# Substitutions in a minibinder against an AcrR family regulator

The target was an AcrR family transcriptional regulator from Micrococcales.

Target sequence: MPSQPRPPAQPVSHRGRRAGHSGTREALLDAARDQFADHGYDGASLRAIASQAQVDPGLIRHFFGSKQDLFNAAMEDRALITDRLMAAIAGPQDGIGARAVDAYLRLWEDEDTSPILMSMVRSAMTTDHGADLINEVIVARLAPHTEIGIDSEPARQITLAGAHLLGVAVSRSILKAPPLVEMSHEELVEALAPMVQETADRVIEALSGRDSGV

Starting binder: MSELKKVMDEYLDERKDKRFENDEDYAAFFLATVRHLKEKFPGVPFSSIQFLFVYFRFASYLKKNGFYKRRR

Predicted complex (target, then binder):
């Protein structure tokens, strides 16, 4: 039977207790996550990240390459976000609006995902690079994989719904707008689910070829 | 034509006799479809948006081809 004791307490600045190569890499990722969450993409510097990890800045180039490569590696928890959203939408078309909104709001409420989302939004609002990263995910990569072109009505409807949800999340979680902060999670789901449900229904109908013969 | 859509359609065509006993069975079928796509496209990062579009193509294919939930 595997025993799973906690590792021994480390005497000092112990994060990244080094087991050679892998320990240093993990220390850099931890420091990067902290710096990107606190300062956004442009505000985080490779020198500050390396200093926090107590390693030479050259090791960042060695392990990861560019600042962007480090950012992508540090945000690897995007798989967690993706997995949670996928699990929420995986059920039947009926009810997908409520499931999607519920899961989306929880990502902004949960301690393990909220900092990642806030870092992404902060970067998008303050830099062309951050905005390009989000647009690459949302817009530029749709057509090659799904035959949903960026100029199509389904893409417009999905993007409008996403913009609405993002606006709510930002207004509530970052801007702290009192009317939204005062609404409960359940009230928000009830308010937003119908719009998401209708968007999903319209997109699925359009893709089935019933109206357009696609 | 999208390479991903083609692979998905072929996977679903081979399983067109599938019928769903409940909502969990539907979800499992979708997740199995996604797993197949990930195996076929290991170099493509699946973002939340790509999963959403995969779901829409999956759901539309099922609707167009007569799959339906057990409950009617």
């Amino acid at each position: 039977m595997p025993s799973q004791p906690r590792p021994p307490a480390q005497p000092v600045s112990h994060r990244g207790r080094r087991a050679g190569h892998s320990g240093t890499r993990e220390a850099l990722l931890d420091a990067a996550r902290d710096q990107f969450a606190d300062h956004g993409y442009d505000g985080a510097s490779l020198r500050a990240i390396a200093s926090q990890a107590q390693v030479d800045p050259g090791l960042i180039r060695h392990f990861f390459g560019s600042k962007q490569d480090l950012f992508n590696a540090a945000m690897e928890d995007r798989a967690l976000i993706t997995d949670r959203l996928m699990a929420a939408i995986a059920g039947p078309q009926d009810g997908i609006g409520a499931r999607a909104v519920d899961a989306y709001l929880r990502l902004w409420e949960d301690e393990d995902t909220s900092p990642i989302l806030m870092s992404m939004v902060r970067s998008a609002m303050t830099t062309d690079h951050g905005a390009d990263l989000i647009n690459e995910v949302i817009v530029a990569r749709l057509a090659p994989h799904t035959e949903i072109g960026i100029d199509s009505e389904p893409a417009r409807q999905i993007t409008l719904a996403g913009a609405h949800l993002l606006g709510v999340a930002v207004s509530r979680s970052i801007l702290k707008a009192p009317p939204l902060v005062e609404m409960s999670h359940e009230e928000l789901v009830e308010a937003l689910a119908p719009m998401v449900q209708e968007t999903a229904d319209r997109v699925i109908e359009a893709l089935s070829g019933r109206d357009s013969g696609v | 034509m999208s390479e991903l859509k083609k692979v998905m359609d072929e996977y679903l065509d081979e399983r067109k006799d599938k019928r769903f006993e409940n909502d969990e069975d539907y979800a499992a079928f979708f997740l199995a479809t996604v797993r197949h796509l990930k195996e076929k496209f290991p170099g493509v990062p699946f973002s939340s948006i790509q999963f959403l579009f995969v779901y829409f193509r999956f759901a539309s294919y099922l609707k167009k081809n007569g799959f339906y939930k057990r409950r009617r």

Every structure and outcome here came from a model's prediction, and none from an experiment.

## The binder's N-terminus and helical contacts

We begin with S2→N/F30→N/F46→Y. The binder's S2 had hydrogen-bonded to the target's H145 and E147, F30 had rested on target A90, and F46 had grazed target T82. The calculation strongly disfavored this step. The model could not place the variant reliably, so we have no new contacts to inspect. Losing the nonpolar ring at position 30 was one plausible cost.

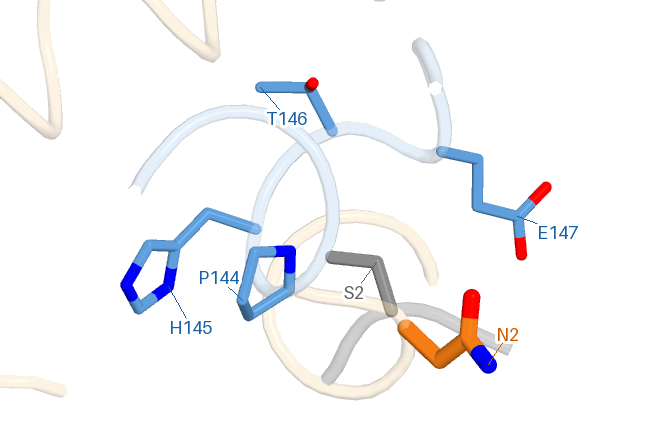
S2→N, overlaid on the earlier pose near target P144 to E147, with the old side chain gray, the new one orange and the target's residues blue. In every panel, a dashed line is a polar contact in that particular model; the text goes by what most predictions agree on, which may be fewer bonds.

Step 2 was A59→P, in the binder's third helix, where alanine had sat against the target's I204. Predicted affinity was far lower, and no dependable pose emerged. Proline lacks the backbone hydrogen that a helix needs, so it probably distorted this one.

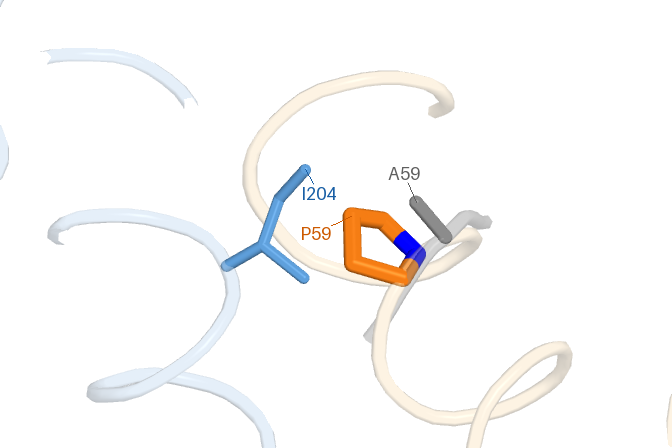
A59→P, overlaid on the earlier pose beside target I204.

In step 3, M1→H/K5→L/F30→V, the binder's M1 had leaned on target E147, K5 had brushed H145 and E147, and F30 had covered A90. The result was a poorer predicted binder, again with an uncertain placement. Valine may have been too short to stand in for the ring, though the other substitutions could also have been responsible.

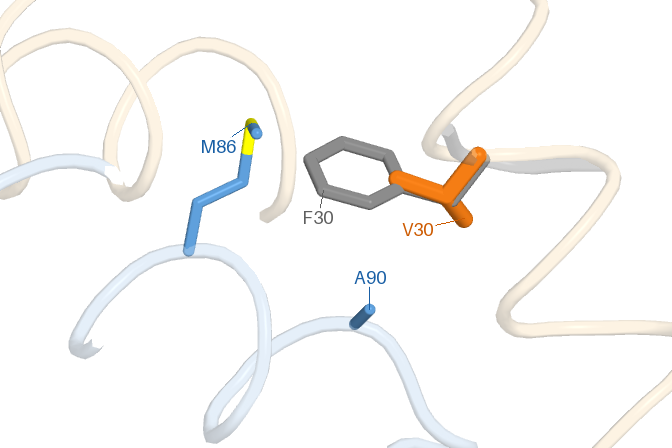
F30→V, overlaid on the earlier pose near target M86 and A90.

## Around the target's R141

Step 4 was Q50→N, in the third helix, where glutamine had only skimmed the target's R141. The calculation favored it, and it became the current lead. Yet asparagine made equally little contact, and the binder's S2 lost its hold on target E147. The contacts did not explain the gain.

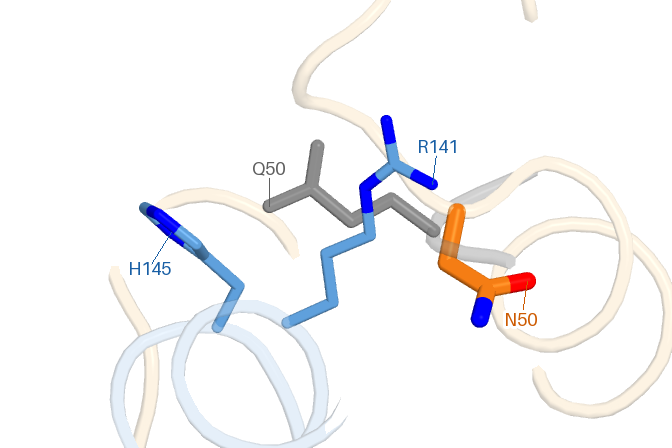
Q50→N near target R141 and H145.

Step 5 combined S2→H/S48→N/N50→Y. In the current lead, S2 had hydrogen-bonded to the target's H145 backbone, the backbone of S48 had bonded to target R141, and N50 had lain at that arginine's edge. Predicted affinity was lower. H2 now touched target E147, N48 bonded to T82 and met L85, and Y50 lay on H145. These contacts apparently did not repay the loss of the serines' earlier bonds or the added bulk.

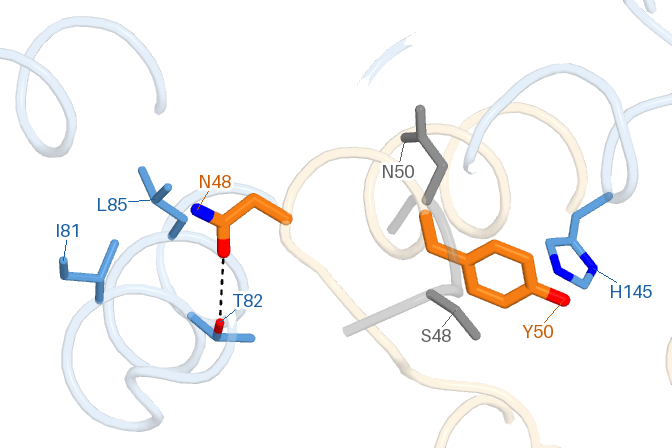
S48→N/N50→Y, with the old binder overlaid on the new pose, near target I81, T82, L85 and H145.

## The second helix and its neighbors

In step 6, D25→E lengthened an acid on the binder's second helix that had no lasting contact with the target. Predicted affinity was essentially unchanged, and the current lead stayed. Glutamate made no lasting contact either, as one might expect when the same charge remains away from the interface.

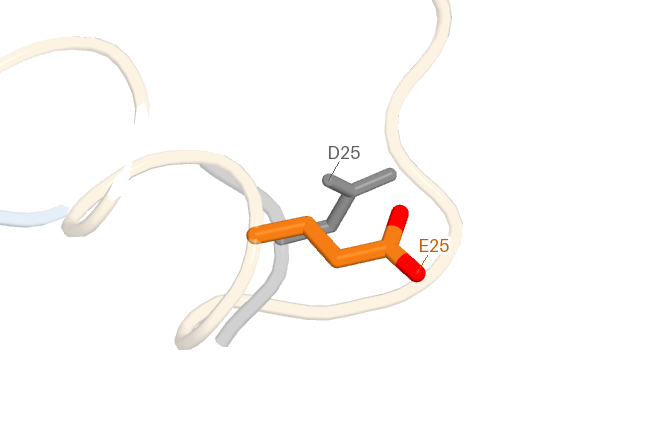
D25→E, with no target residue close enough to draw.

For step 7, take S2→H/A27→N/I49→W. The binder's S2 had been bonded to target H145, A27 had sat against A90, and I49 had lightly touched R141. This variant was a much poorer predicted binder, with no trustworthy pose. All the replacements were larger, so crowding was a reasonable guess, though we cannot say where.

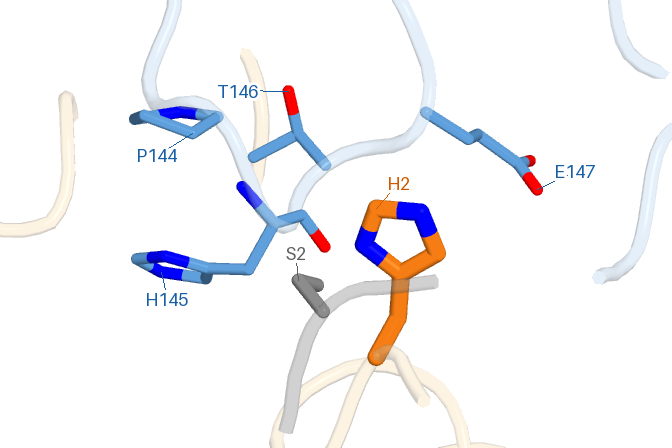
S2→H near target P144, H145, T146 and E147.

Step 8 was Y26→H/L31→Q/F56→N. The binder's Y26 had lain over target G91 and P92, L31 over M86 and A90, and F56 among I158, A200, V203 and I204. The calculation disfavored it by a wide margin and settled on no clear pose. An amide at position 56 seemed especially ill suited to such nonpolar surroundings, but it was not tested alone.

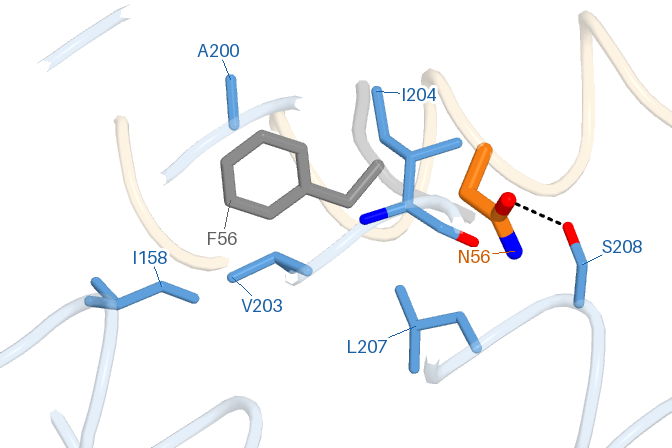
F56→N among target I158, A200, V203, I204, L207 and S208.

Step 9 brought L31→K/S47→D/S60→A. The binder's L31 had rested on target M86 and A90, and loop residue S47 had hovered near E76, R78, T82 and R141. S60 had lain against target L207 and S208, bonding to their backbones. Predicted affinity was higher, and all three substitutions entered the current lead.

D47 formed a salt bridge with target R141, A60 kept the packing without the hydrogen bonds, and K31 only grazed leucine's former partners. The binder's S2 and R57 also gained hydrogen bonds to target E147. The new charge pair was an appealing explanation, although the step did not isolate it.

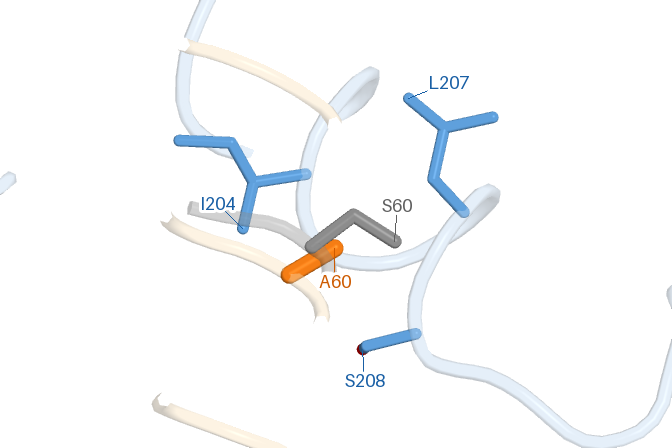
S60→A beside target I204, L207 and S208.

## The third helix and the target's H145–I148 stretch

Now consider step 10, N50→T/F51→L/F53→L. The binder's N50 had loosely approached target R141, H145 and T146. F51 had pressed on target T82 and M86, and F53 on L142, T146, I148 and I158. This was a better predicted binder, and it took over as the current lead.

T50 hydrogen-bonded to target R141, L51 kept M86, and L53 lay against R141, L142 and T146. The binder's F30 also reached target I89. Perhaps the smaller leucines let the helix settle while threonine secured the arginine.

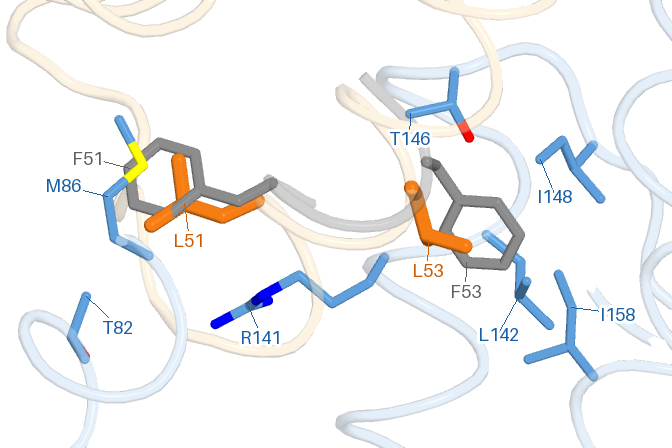
F53→L/F51→L near target T82, M86, R141, L142, T146, I148 and I158.

Step 11, K5→G, removed a first-helix side chain that had leaned on the target's E147. The calculation had no real preference, so K5 stayed. Glycine made no persistent contact, while the binder's R57 exchanged its bonds to the target's T146 and E147 backbones for a salt bridge with E147. That exchange may have offset the loss.

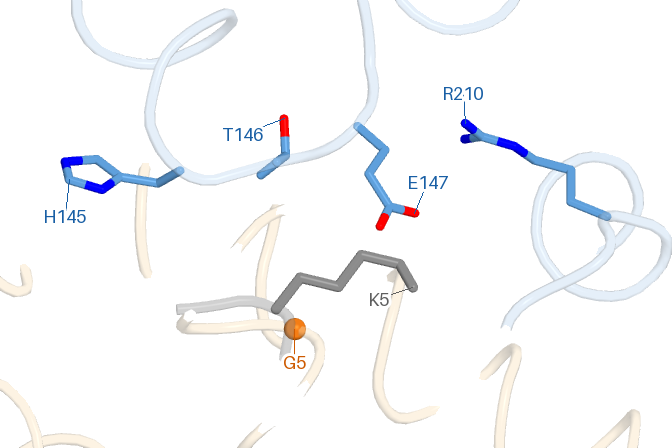
K5→G near target H145, T146, E147 and R210.

In step 12 we have L52→I/F56→L/F67→M. The binder's L52 had just reached target I89, F56 had occupied the pocket of I158, A200, V203 and I204, and loop residue F67 had had no regular partner. Predicted affinity rose, and the set was carried forward.

I52 packed against target L85, L56 retained the same pocket, and M67 remained unengaged. The binder's L51 picked up target T82, and Y55 added a hydrogen bond to the P92 backbone. These nonpolar shapes may together have seated the helix more snugly.

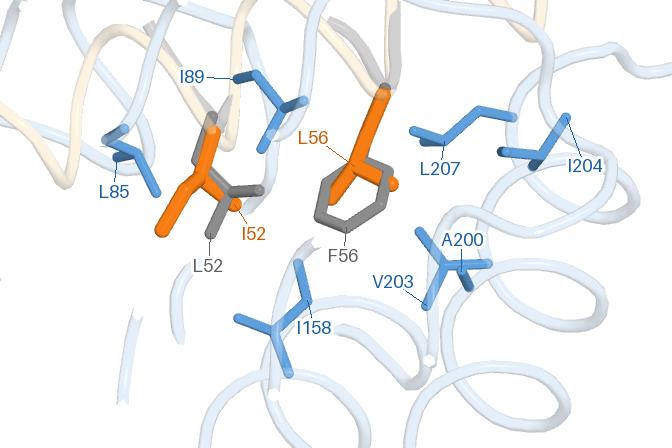
F56→L/L52→I near target L85, I89, I158, A200, V203 and I204.

Step 13 reversed a charge with R57→E. The binder's arginine had bonded to the backbones of target T146 and E147 and lain against T146 and L207. Predicted affinity held about level, and the current lead kept R57. Glutamate still touched target T146 and bonded to the E147 backbone, and it paired with R210. Either charge could apparently find partners here.

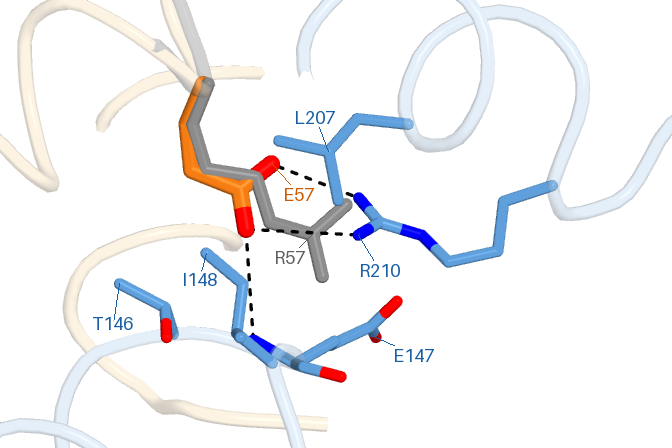
R57→E near target T146, E147, L207 and R210.

## The target's I89 and I204 surfaces and the adjoining loops

Step 14 was S2→G/T50→N/A60→I. The binder's S2 had touched target E147, T50 had bonded to R141, and A60 had nestled against I204, L207 and S208. This was a far poorer predicted binder. G2 and N50 had no stable contacts, I60 kept only target L207, and the binder's Y55 lost its bond to P92. Isoleucine may have propped the helix away, compounding the lost bond to R141.

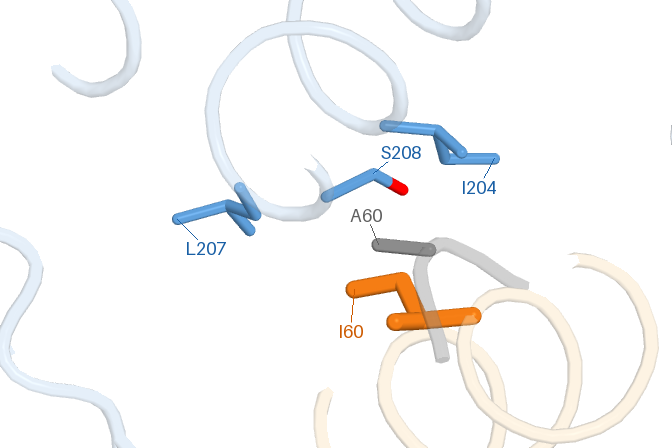
A60→I beside target I204, L207 and S208.

Step 15 tried L51→M/I52→V/Y55→R. The binder's L51 had contacted target T82 and M86, and I52 had met L85. Y55 had packed against target I89 and I96 while bonding to the backbones of G91, P92 and Q93. Predicted affinity came out much lower.

M51 kept only target M86, and V52 scarcely reached L85 or I89. R55 retained the packing and bonded to the I89 and G91 backbones, but it brought a positive charge close to the target's R99. Repulsion and looser packing probably both contributed.

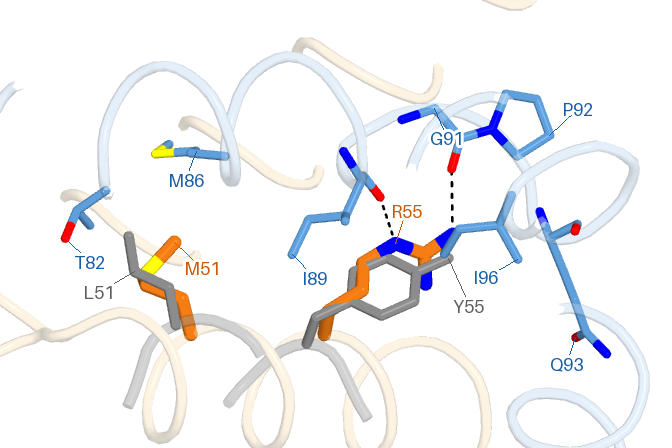
Y55→R/L51→M near target T82, M86, I89, G91, P92, Q93 and I96.

In step 16, K5→F/S48→P/V54→I, the binder's K5 had rested on target E147, S48 had hydrogen-bonded to D77, and V54 had brushed T146. The calculation rated the variant about even with the current lead, which stayed. F5 lay on target T146, P48 met L85, and I54 had no consistent partner. New packing may have balanced lost hydrogen bonds. Proline was probably tolerable because position 48 began the helix, whereas position 59 lay well inside it.

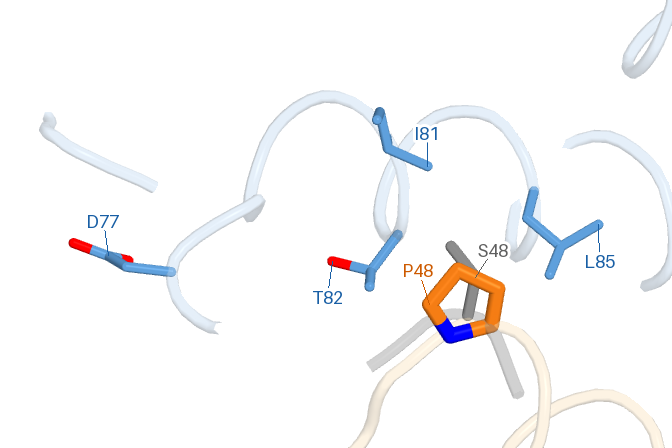
S48→P near target D77, I81, T82 and L85.

Step 17 was S2→E/L56→F/A59→V. The binder's S2 had contacted target E147, L56 had filled the pocket by I158 and V203, and A59 had sat on I204. The calculation disfavored the combination. E2 only skimmed target P144, F56 met the same pocket residues, and V59 added Q93. However, the binder's L4 lost target H145, and R57 lost its bonds to T146 and E147. Extra bulk may have shifted the helix, or E2 may have been repelled by E147.

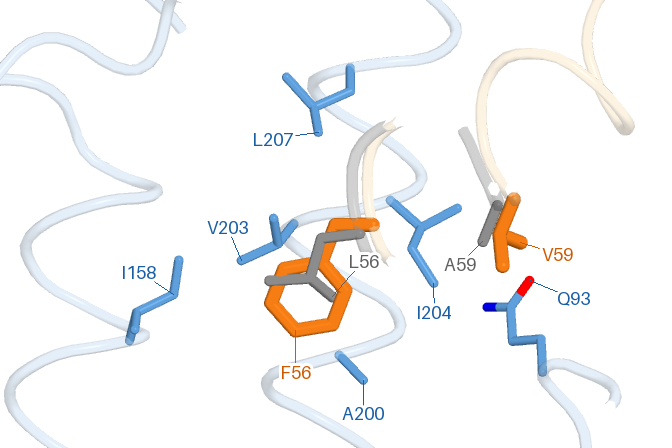
L56→F/A59→V near target Q93, I158, A200, V203, I204 and L207.

Step 18, F46→Y, added a hydroxyl to a binder loop residue that had grazed the target's T82. Predicted affinity hardly moved, and the substitution was not kept. Tyrosine was just as peripheral, although the binder's P45 gained contact with target R141. That suggested this substitution had not, by itself, caused the drop in step 1.

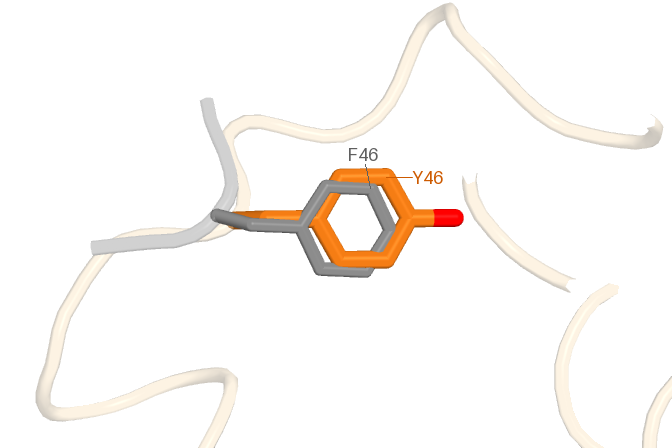
F46→Y, with no target residue close enough to draw.

## The whole interface

The best design was the one from step 12, a far better predicted binder than the start, with a confidently modelled interface. Overall it carried L31→K/S47→D/Q50→T/F51→L/L52→I/F53→L/F56→L/S60→A/F67→M.

Final binder: MSELKKVMDEYLDERKDKRFENDEDYAAFFKATVRHLKEKFPGVPFDSITLILVYLRFAAYLKKNGMYKRRR

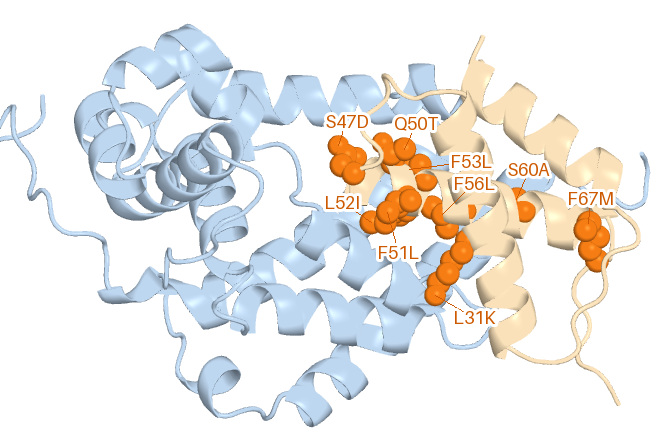
The final complex, with the target pale blue, the binder pale orange and the side chains that differ from the start as orange spheres.

So what did this target want? The predictions favored a third helix with medium-sized nonpolar side chains: L51 on the target's T82 and M86, I52 on L85, L53 by L142, and L56 in the pocket of I158, A200, V203 and I204. Alanines at binder positions 59 and 60 suited the close approach to target I204 and L207. Y55 supplied both a ring for target I89 and I96 and hydrogen bonds to the G91–Q93 loop, with the second helix's Y26, A27 and F30 covering the adjacent surface.

At the polar edge, the predictions favored an acid at binder position 47 and a small hydrogen-bonding residue at 50, both facing target R141. Binder positions 5, 25, 46 and 57 tolerated the single substitutions tried.

The clearest thing to avoid was proline at binder position 59. The calculation also disfavored variants with a polar residue at 56, a positive charge at 55, more bulk at 59 or 60, or no ring at 30. Those warnings were less certain, because each came with other substitutions.